# A nanobody against a Rhodoferax DUF4878 domain-containing protein

The target: MHFTFKPLHILFATGTLLMLSACGGAPSEGDIKTAIEKQMTAEAKGMAQMGGKQASDMMKNLLPEIKSVKKIGCKEDGEKAYKCDVEMEVSQMGNTNKGIAPIRFVKGSDGWIASK

The starting nanobody, numbered sequentially along its chain: EVQLVESGGGLVQAGGSLRLFCAASGFTIDSYLVAWLRQAPGKRREWVALITFLGFTIYADSVKDRFTISRDNAKNTVSLQMNSLKPEDTAIYFCARYDNSNDILWGQGTQVTVSS

The two are predicted to dock like this:
């Protein structure tokens, strides 16, 4: 079993990927956590379709729990879309890891959708 | 337009190594769950390894500690490093992407043959 979370360094030099004026446009930290958890649930469903119930059951046992998210900053990336640097603390099988990853969020009819 | 293409298969002796590649076109590979599956002659397709959109990796018990899935976002590829190959690893290897619209995109497959 391999547990891999790859923290992406905040890009050196320009920590200015932070913000533009996000006047009510960017997702909140709650929106970010919800969107990521929805994507992880969709991935588990896809696993069942690709590898059957046994593979889906293994993913459920290995699925990380998102303990916290911190919005480092967001930049507009198209209409109703933002690319955000997100710090996450995740727990998986009793191990806790913390890292930063760039994640894209698009506002849909049912809330925000996470992608990369 | 949207497709996955596997490469890197071939004939290798038991104990040897082989690296498979899955190249995506028409979409960004790190936005999705990508998995490797294999089908041996006369057997059902079985799950091998996957990488989630956040980069978590999960392996079937039969390949754990011998195979490594990885993602190269710059080349838009997912790869499978296969070490300590055994004759029972002989199969057609497929990569697949889960689309959140409940569609699975399959590659055409690449043959791996492990001789004793």
């Amino acid at each position: 079993m391999h547990f891999t979370f790859k923290p992406l360094h905040i890009l050196f030099a320009t920590g200015t990927l932070l913000m533009l004026s996000a006047c009510g446009g960017a997702p909140s930290e709650g929106d970010i956590k919800t969107a990521i958890e929805k994507q992880m649930t969709a991935e588990a469903k896809g696993m069942a379709q690709m590898g059957g119930k046994q593979a889906s059951d293994m993913m459920k046992n290995l699925l990380p729990e998102i303990k916290s998210v911190k919005k480092i900053g967001c930049k507009e990336d198209g209409e109703k879309a933002y690319k955000c640097d997100v710090e996450m603390e995740v727990s998986q099988m009793g191990n806790t890891n913390k890292g930063i990853a760039p994640i894209r969020f698009v506002k849909g009819s049912d809330g925000w959708i996470a992608s990369k | 337009e949207v497709q996955l293409v596997e490469s890197g298969g071939g004939l290798v002796q038991a104990g040897g190594s082989l690296r498979l590649f899955c190249a995506a076109s028409g979409f960004t590979i790190d936005s999705y769950l990508v998995a490797w599956l294999r089908q041996a002659p006369g057997k059902r397709r079985e799950w091998v390894a996957l990488i989630t959109f956040l980069g978590f990796t999960i392996y079937a018990d039969s390949v754990k500690d011998r195979f490594t899935i990885s993602r190269d976002n710059a080349k838009n590829t997912v790869s499978l490093q296969m070490n300590s190959l055994k004759p029972e690893d002989t199969a057609i290897y497929f990569c697949a992407r889960y689309d959140n619209s409940n569609d699975i995109l399959w590659g055409q497959g690449t043959q791996v043959t492990v001789s004793s």

Every structure and binding change I describe came from computation, and none was measured.

## Around the three binding loops

The first trial was G55→H, at a CDR2 glycine with no consistent target contact. Between the starting design and this variant, neither was predicted to bind better. The histidine only grazed target K116, while binder Y98 picked up target E43. A tie was not enough to keep a swap.

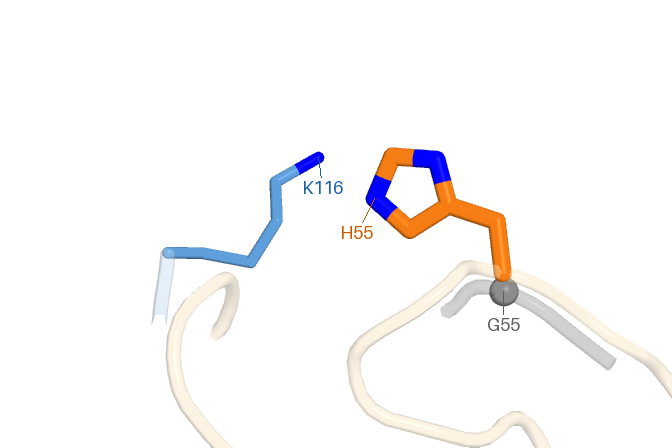
G55→H near target K116, with the old residue gray, the new one orange and the target blue. Dashes in these pictures mark polar contacts in a single prediction; the text counts only contacts that most of the models share.

Next came L33→G in CDR1, where the leucine rested against target E43 and M59. In a word, the prediction was worse. Glycine held neither contact, and binder D30, A35 and L50 lost target K116, M50 and M47, respectively. The leucine probably supported the surrounding packing, and it stayed.

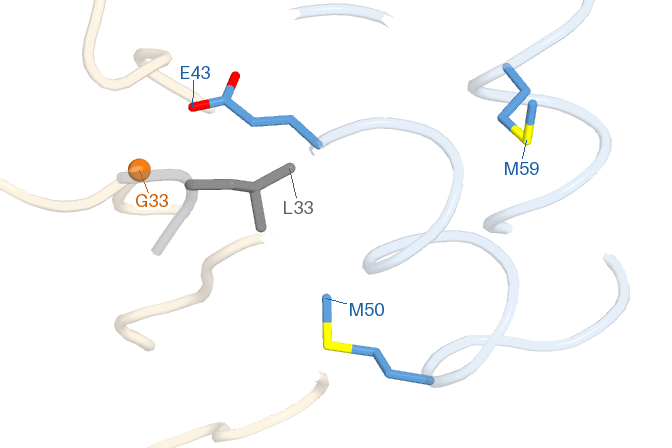
L33→G with target E43, M50 and M59.

Over in CDR3, Y98→K replaced a tyrosine lying against target G46 and M50. The modelled grip neither tightened nor loosened. Lysine kept G46 but lost M50, so the ring seemed dispensable, though the swap was not adopted.

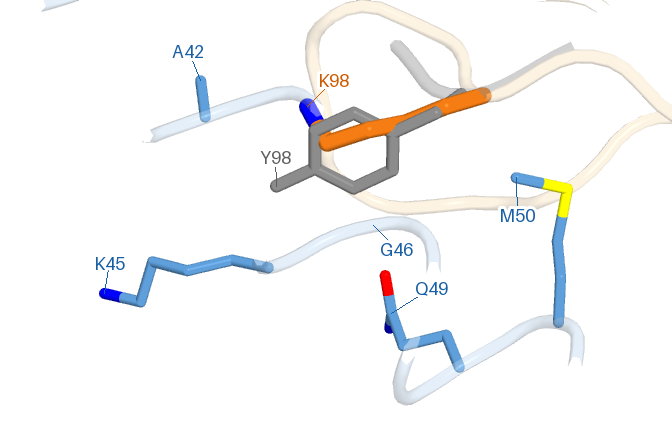
Y98→K with target G46, Q49 and M50.

Back in CDR2, L54→N and F56→L came together. The leucine had touched target I103, and the phenylalanine target P64 and V90. For predicted binding, the result was a large loss. The nanobody could not be placed reliably, so I could only suspect that a polar amide and a smaller side chain covered this greasy patch poorly.

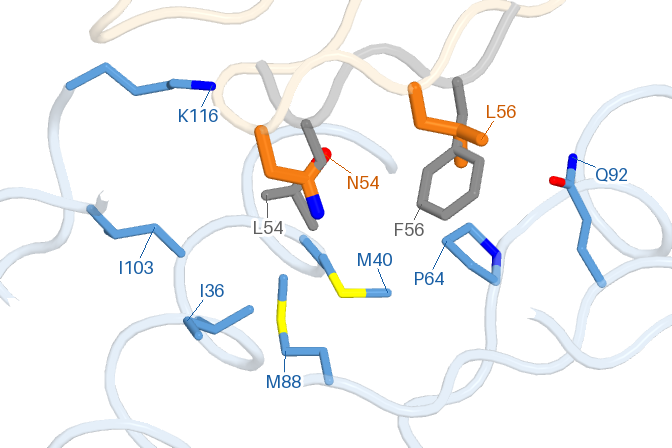
L54→N and F56→L with target P64, M88 and I103.

I104→V trimmed a CDR3 isoleucine that met target Q49 and M50. With that swap made, the binder was expected to hold about as tightly as before. Valine retained M50, perhaps the more useful contact, while binder D30 lost target K116. Isoleucine stayed.

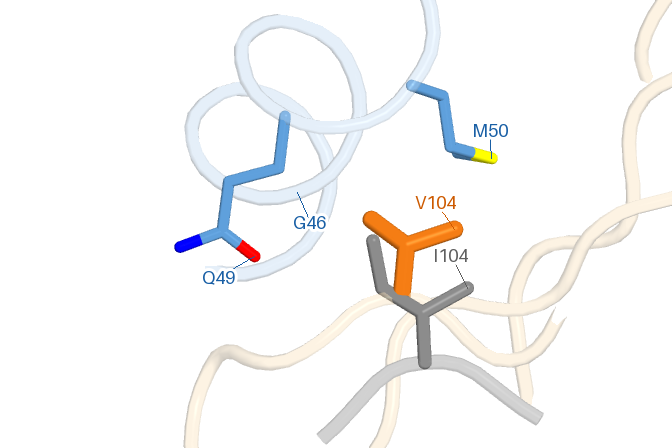
I104→V with target G46, Q49 and M50.

Then Y98→K returned, opposite target G46 and M50, alongside I58→A, at a CDR2 residue nestled against target M59 and L62. Carrying both, the binder formed a weaker predicted interaction. Lysine again kept only G46, and alanine made no lasting contact. Since Y98→K alone had been neutral, losing the isoleucine's hydrophobic reach was the likely cause.

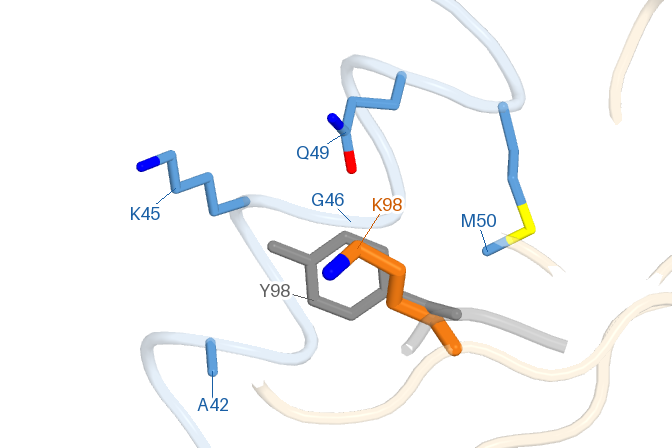
Y98→K, one of the paired swaps, with target G46 and M50.

I104→Y put a ring where isoleucine touched target Q49 and M50. Of the variant and the best design so far, still the original, the original was the better predicted binder. Yet tyrosine kept both contacts and added hydrogen bonds to target Q49 and the backbone of target G46. The contacts did not explain the loss, though the site may have preferred something compact.

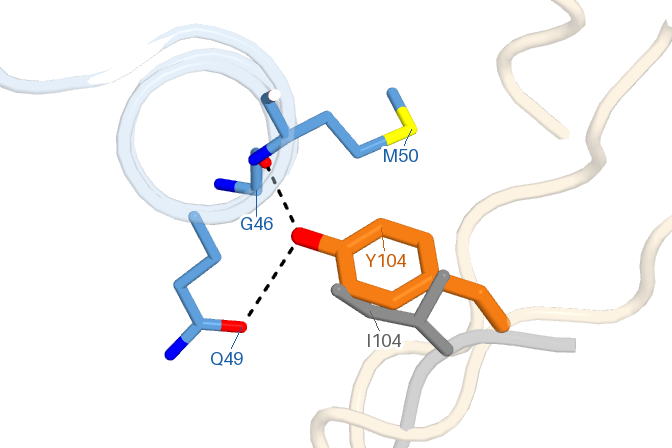
I104→Y with target G46, Q49 and M50.

## Along CDR2

F56→W enlarged the ring touching target P64 and V90, while T57→S changed a neighbor with no regular partner. My summary of the prediction: much worse. No dependable bound arrangement emerged. Tryptophan may have been too bulky, or serine may have loosened the loop; the trial could not separate them.

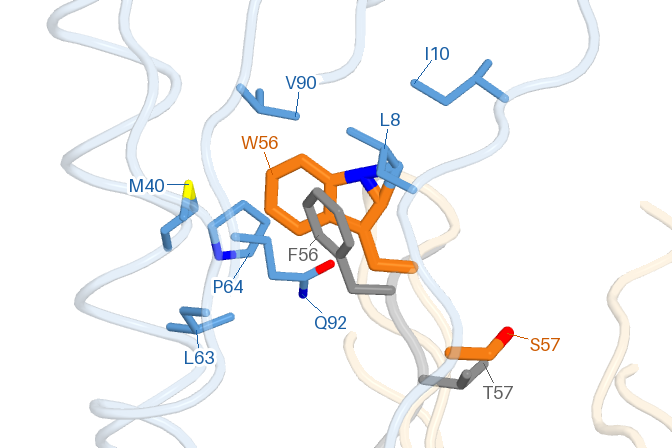
F56→W and T57→S with target L63, P64 and V90.

L54→W, at the leucine touching target I103, was paired with G55→L at the unengaged glycine. The computed grip loosened. Tryptophan reached target I36, M40, M88 and I103, while the new leucine found no stable partner. The nanobody also settled differently, its framework W47 trading target M47 for G51. Perhaps the added bulk displaced a better fit.

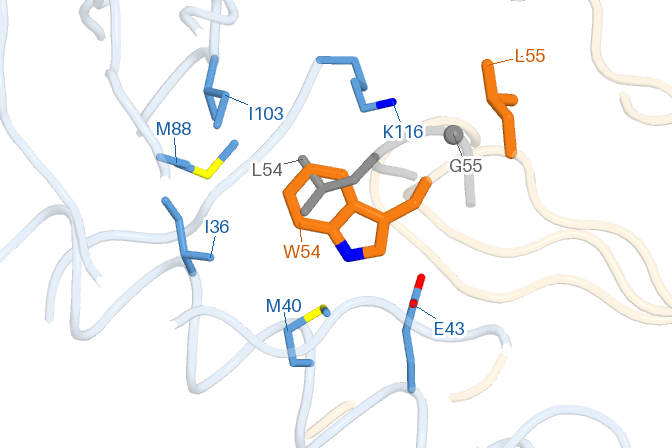
L54→W and G55→L with target I36, M40, M88 and I103.

Y59→W replaced a tyrosine that just brushed target M58. Predicted binding came out level with the best design so far. Tryptophan met target T4, and binder Y98 gained target E43 and a hydrogen bond to the backbone of target A42. Those additions apparently counted for little, and the starting design stood.

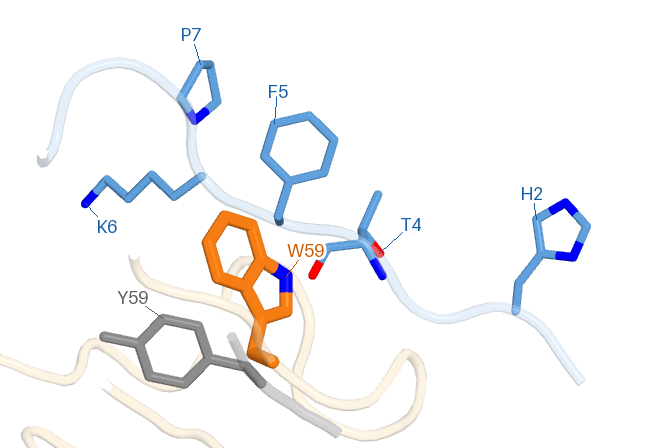
Y59→W with target H2, T4 and F5.

## Facing the target's helices and chain end

N102→G removed a CDR3 side chain that skimmed target K45 and Q49. Once it was gone, the binder was predicted to grip more tightly. Glycine merely brushed Q49, so contacts offered little explanation; its flexible backbone may have eased the loop's turn. This became the best design so far.

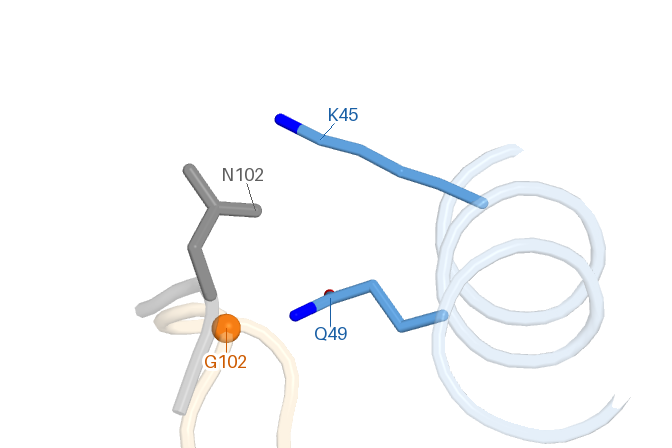
N102→G with target K45 and Q49.

On that background came F53→L with G55→L. The glycine had no regular partner, but the phenylalanine touched target Q39, E43, A114 and K116, and its backbone hydrogen-bonded to E43. With both swaps, the modelled interaction was far weaker. No trustworthy placement was found. Losing such a well-connected ring was a plausible cause, although replacing glycine could also have strained CDR2.

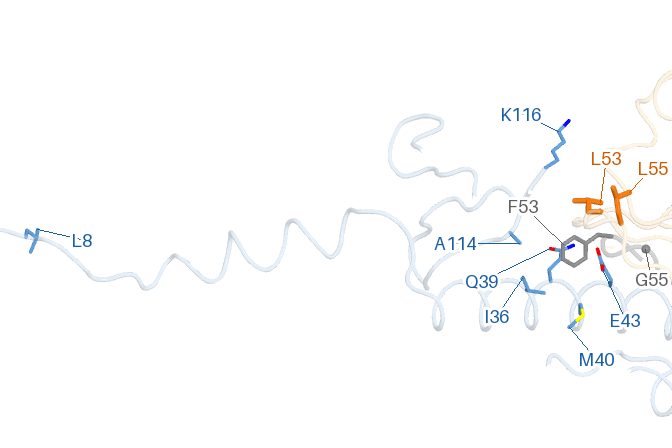
F53→L and G55→L with target Q39, E43, A114 and K116.

Next, S31→N changed a CDR1 serine hydrogen-bonded to the backbone of target K116, and Y59→W returned at a tyrosine now without a consistent contact. Of the two designs, the variant was the better predicted binder, and both swaps were carried forward. Asparagine kept the hydrogen bond and also leaned against K116, while tryptophan grazed target M58. Binder F53 gained target I103, and binder N100 gained target A42. A snugger fit at the target's chain end may have helped, but S31→N was never tried alone.

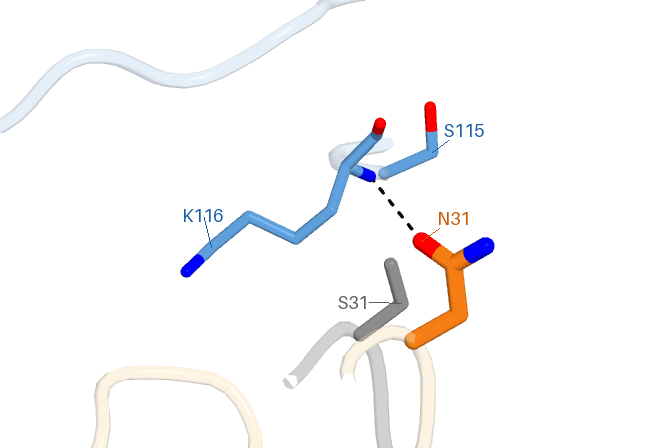
S31→N with target S115 and K116.

T52→Y in CDR2 then arrived with N100→V in CDR3. The threonine touched target E43; the asparagine hydrogen-bonded to target Q39 and rested on A42. Put briefly, the prediction was far worse. Tyrosine reached target E43, L63 and P64, but valine lost the hydrogen bond, and CDR1 lost contacts with target K116 and M50. Crowding, the missing polar bond, or both could have been responsible.

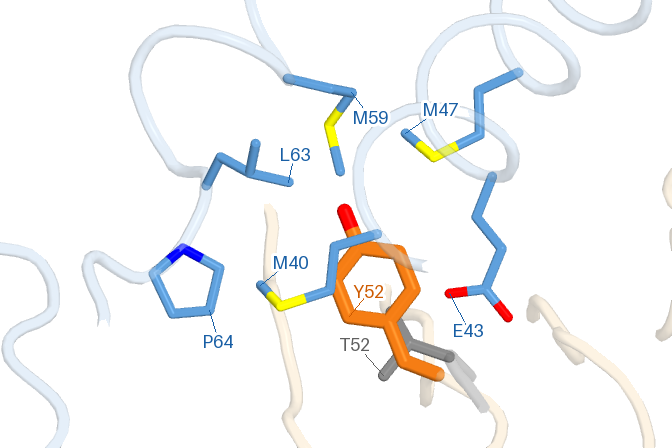
T52→Y with target E43, L63 and P64.

N100→Y changed only that asparagine, the partner of target Q39 and A42. The predicted grip loosened sharply. Tyrosine made only glancing contact with them, and binder D30, L33 and F53 lost target K116, M50 and I103, respectively. Neither valine nor tyrosine had preserved the hydrogen bond, suggesting that a small amide suited this spot.

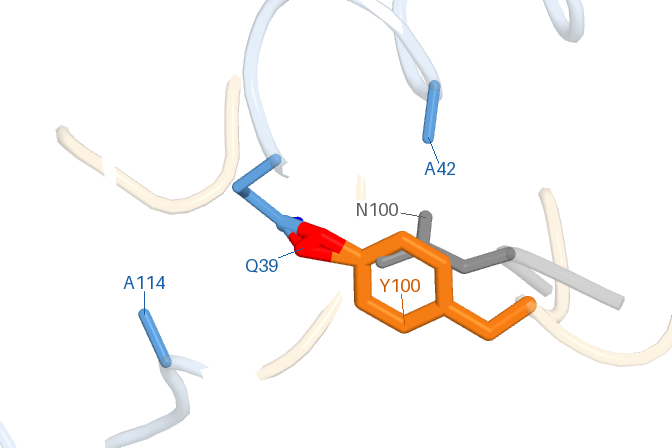
N100→Y with target Q39, A42 and A114.

T52→Y was then tried alone, again replacing the threonine against target E43. The result for computed binding was a large loss. This time the complex could not be modelled with confidence. The swap was damaging by itself, probably because the ring needed more room than the site offered.

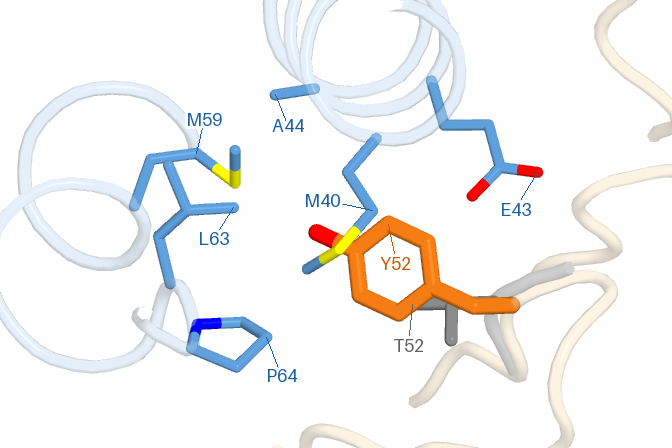
T52→Y with target M40, E43, M59 and L63.

N31→D put a negative charge where asparagine touched and hydrogen-bonded to target K116, while I58→L reshaped the side chain against target M59 and L62. With these made, the binder was expected to hold more loosely than the best design so far. Aspartate kept the bond to the target backbone but lost the packing, leucine added target L63, and binder F53 lost target I103. Either the charge or the altered branching may have hurt, and neither swap was kept.

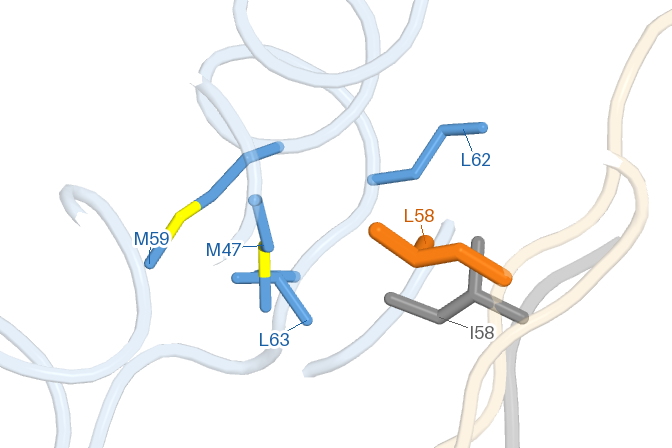
I58→L with target M59, L62 and L63.

## The whole interface

The overall best design carried S31→N, Y59→W and N102→G: EVQLVESGGGLVQAGGSLRLFCAASGFTIDNYLVAWLRQAPGKRREWVALITFLGFTIWADSVKDRFTISRDNAKNTVSLQMNSLKPEDTAIYFCARYDNSGDILWGQGTQVTVSS

It was predicted to bind far better than the starting nanobody, with moderate confidence in the modelled interface.

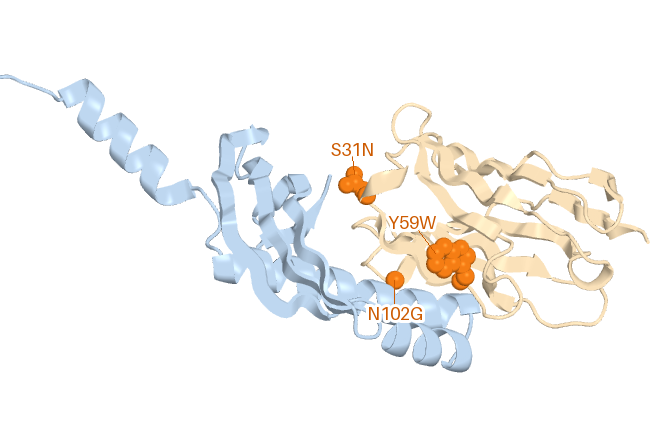
The final complex, with the target pale blue, the binder pale orange and the side chains changed from the start as orange spheres.

So what did this target want? The predictions favored hydrophobic cover for its methionine-rich helices, supplied by binder L33, W47, L50, I58 and I104, with valine tolerated at 104. Binder F53, L54 and F56 extended that cover onto the target's strands, although their swaps were only tested in pairs.

Around this core, the predictions favored compact binder residues: threonine at 52 against target E43, asparagine at 100 bonding to target Q39, and glycine at 102 beside target Q49. Asparagine at 31, against target K116, was favored in company with tryptophan at 59.

They disfavored stripping the hydrophobic side chain from binder position 33, and probably 58, or putting tyrosine at 52, 100 or 104. Larger side chains repeatedly touched more of the target while predicted binding fell, so a good fit appeared to matter more than extra contacts.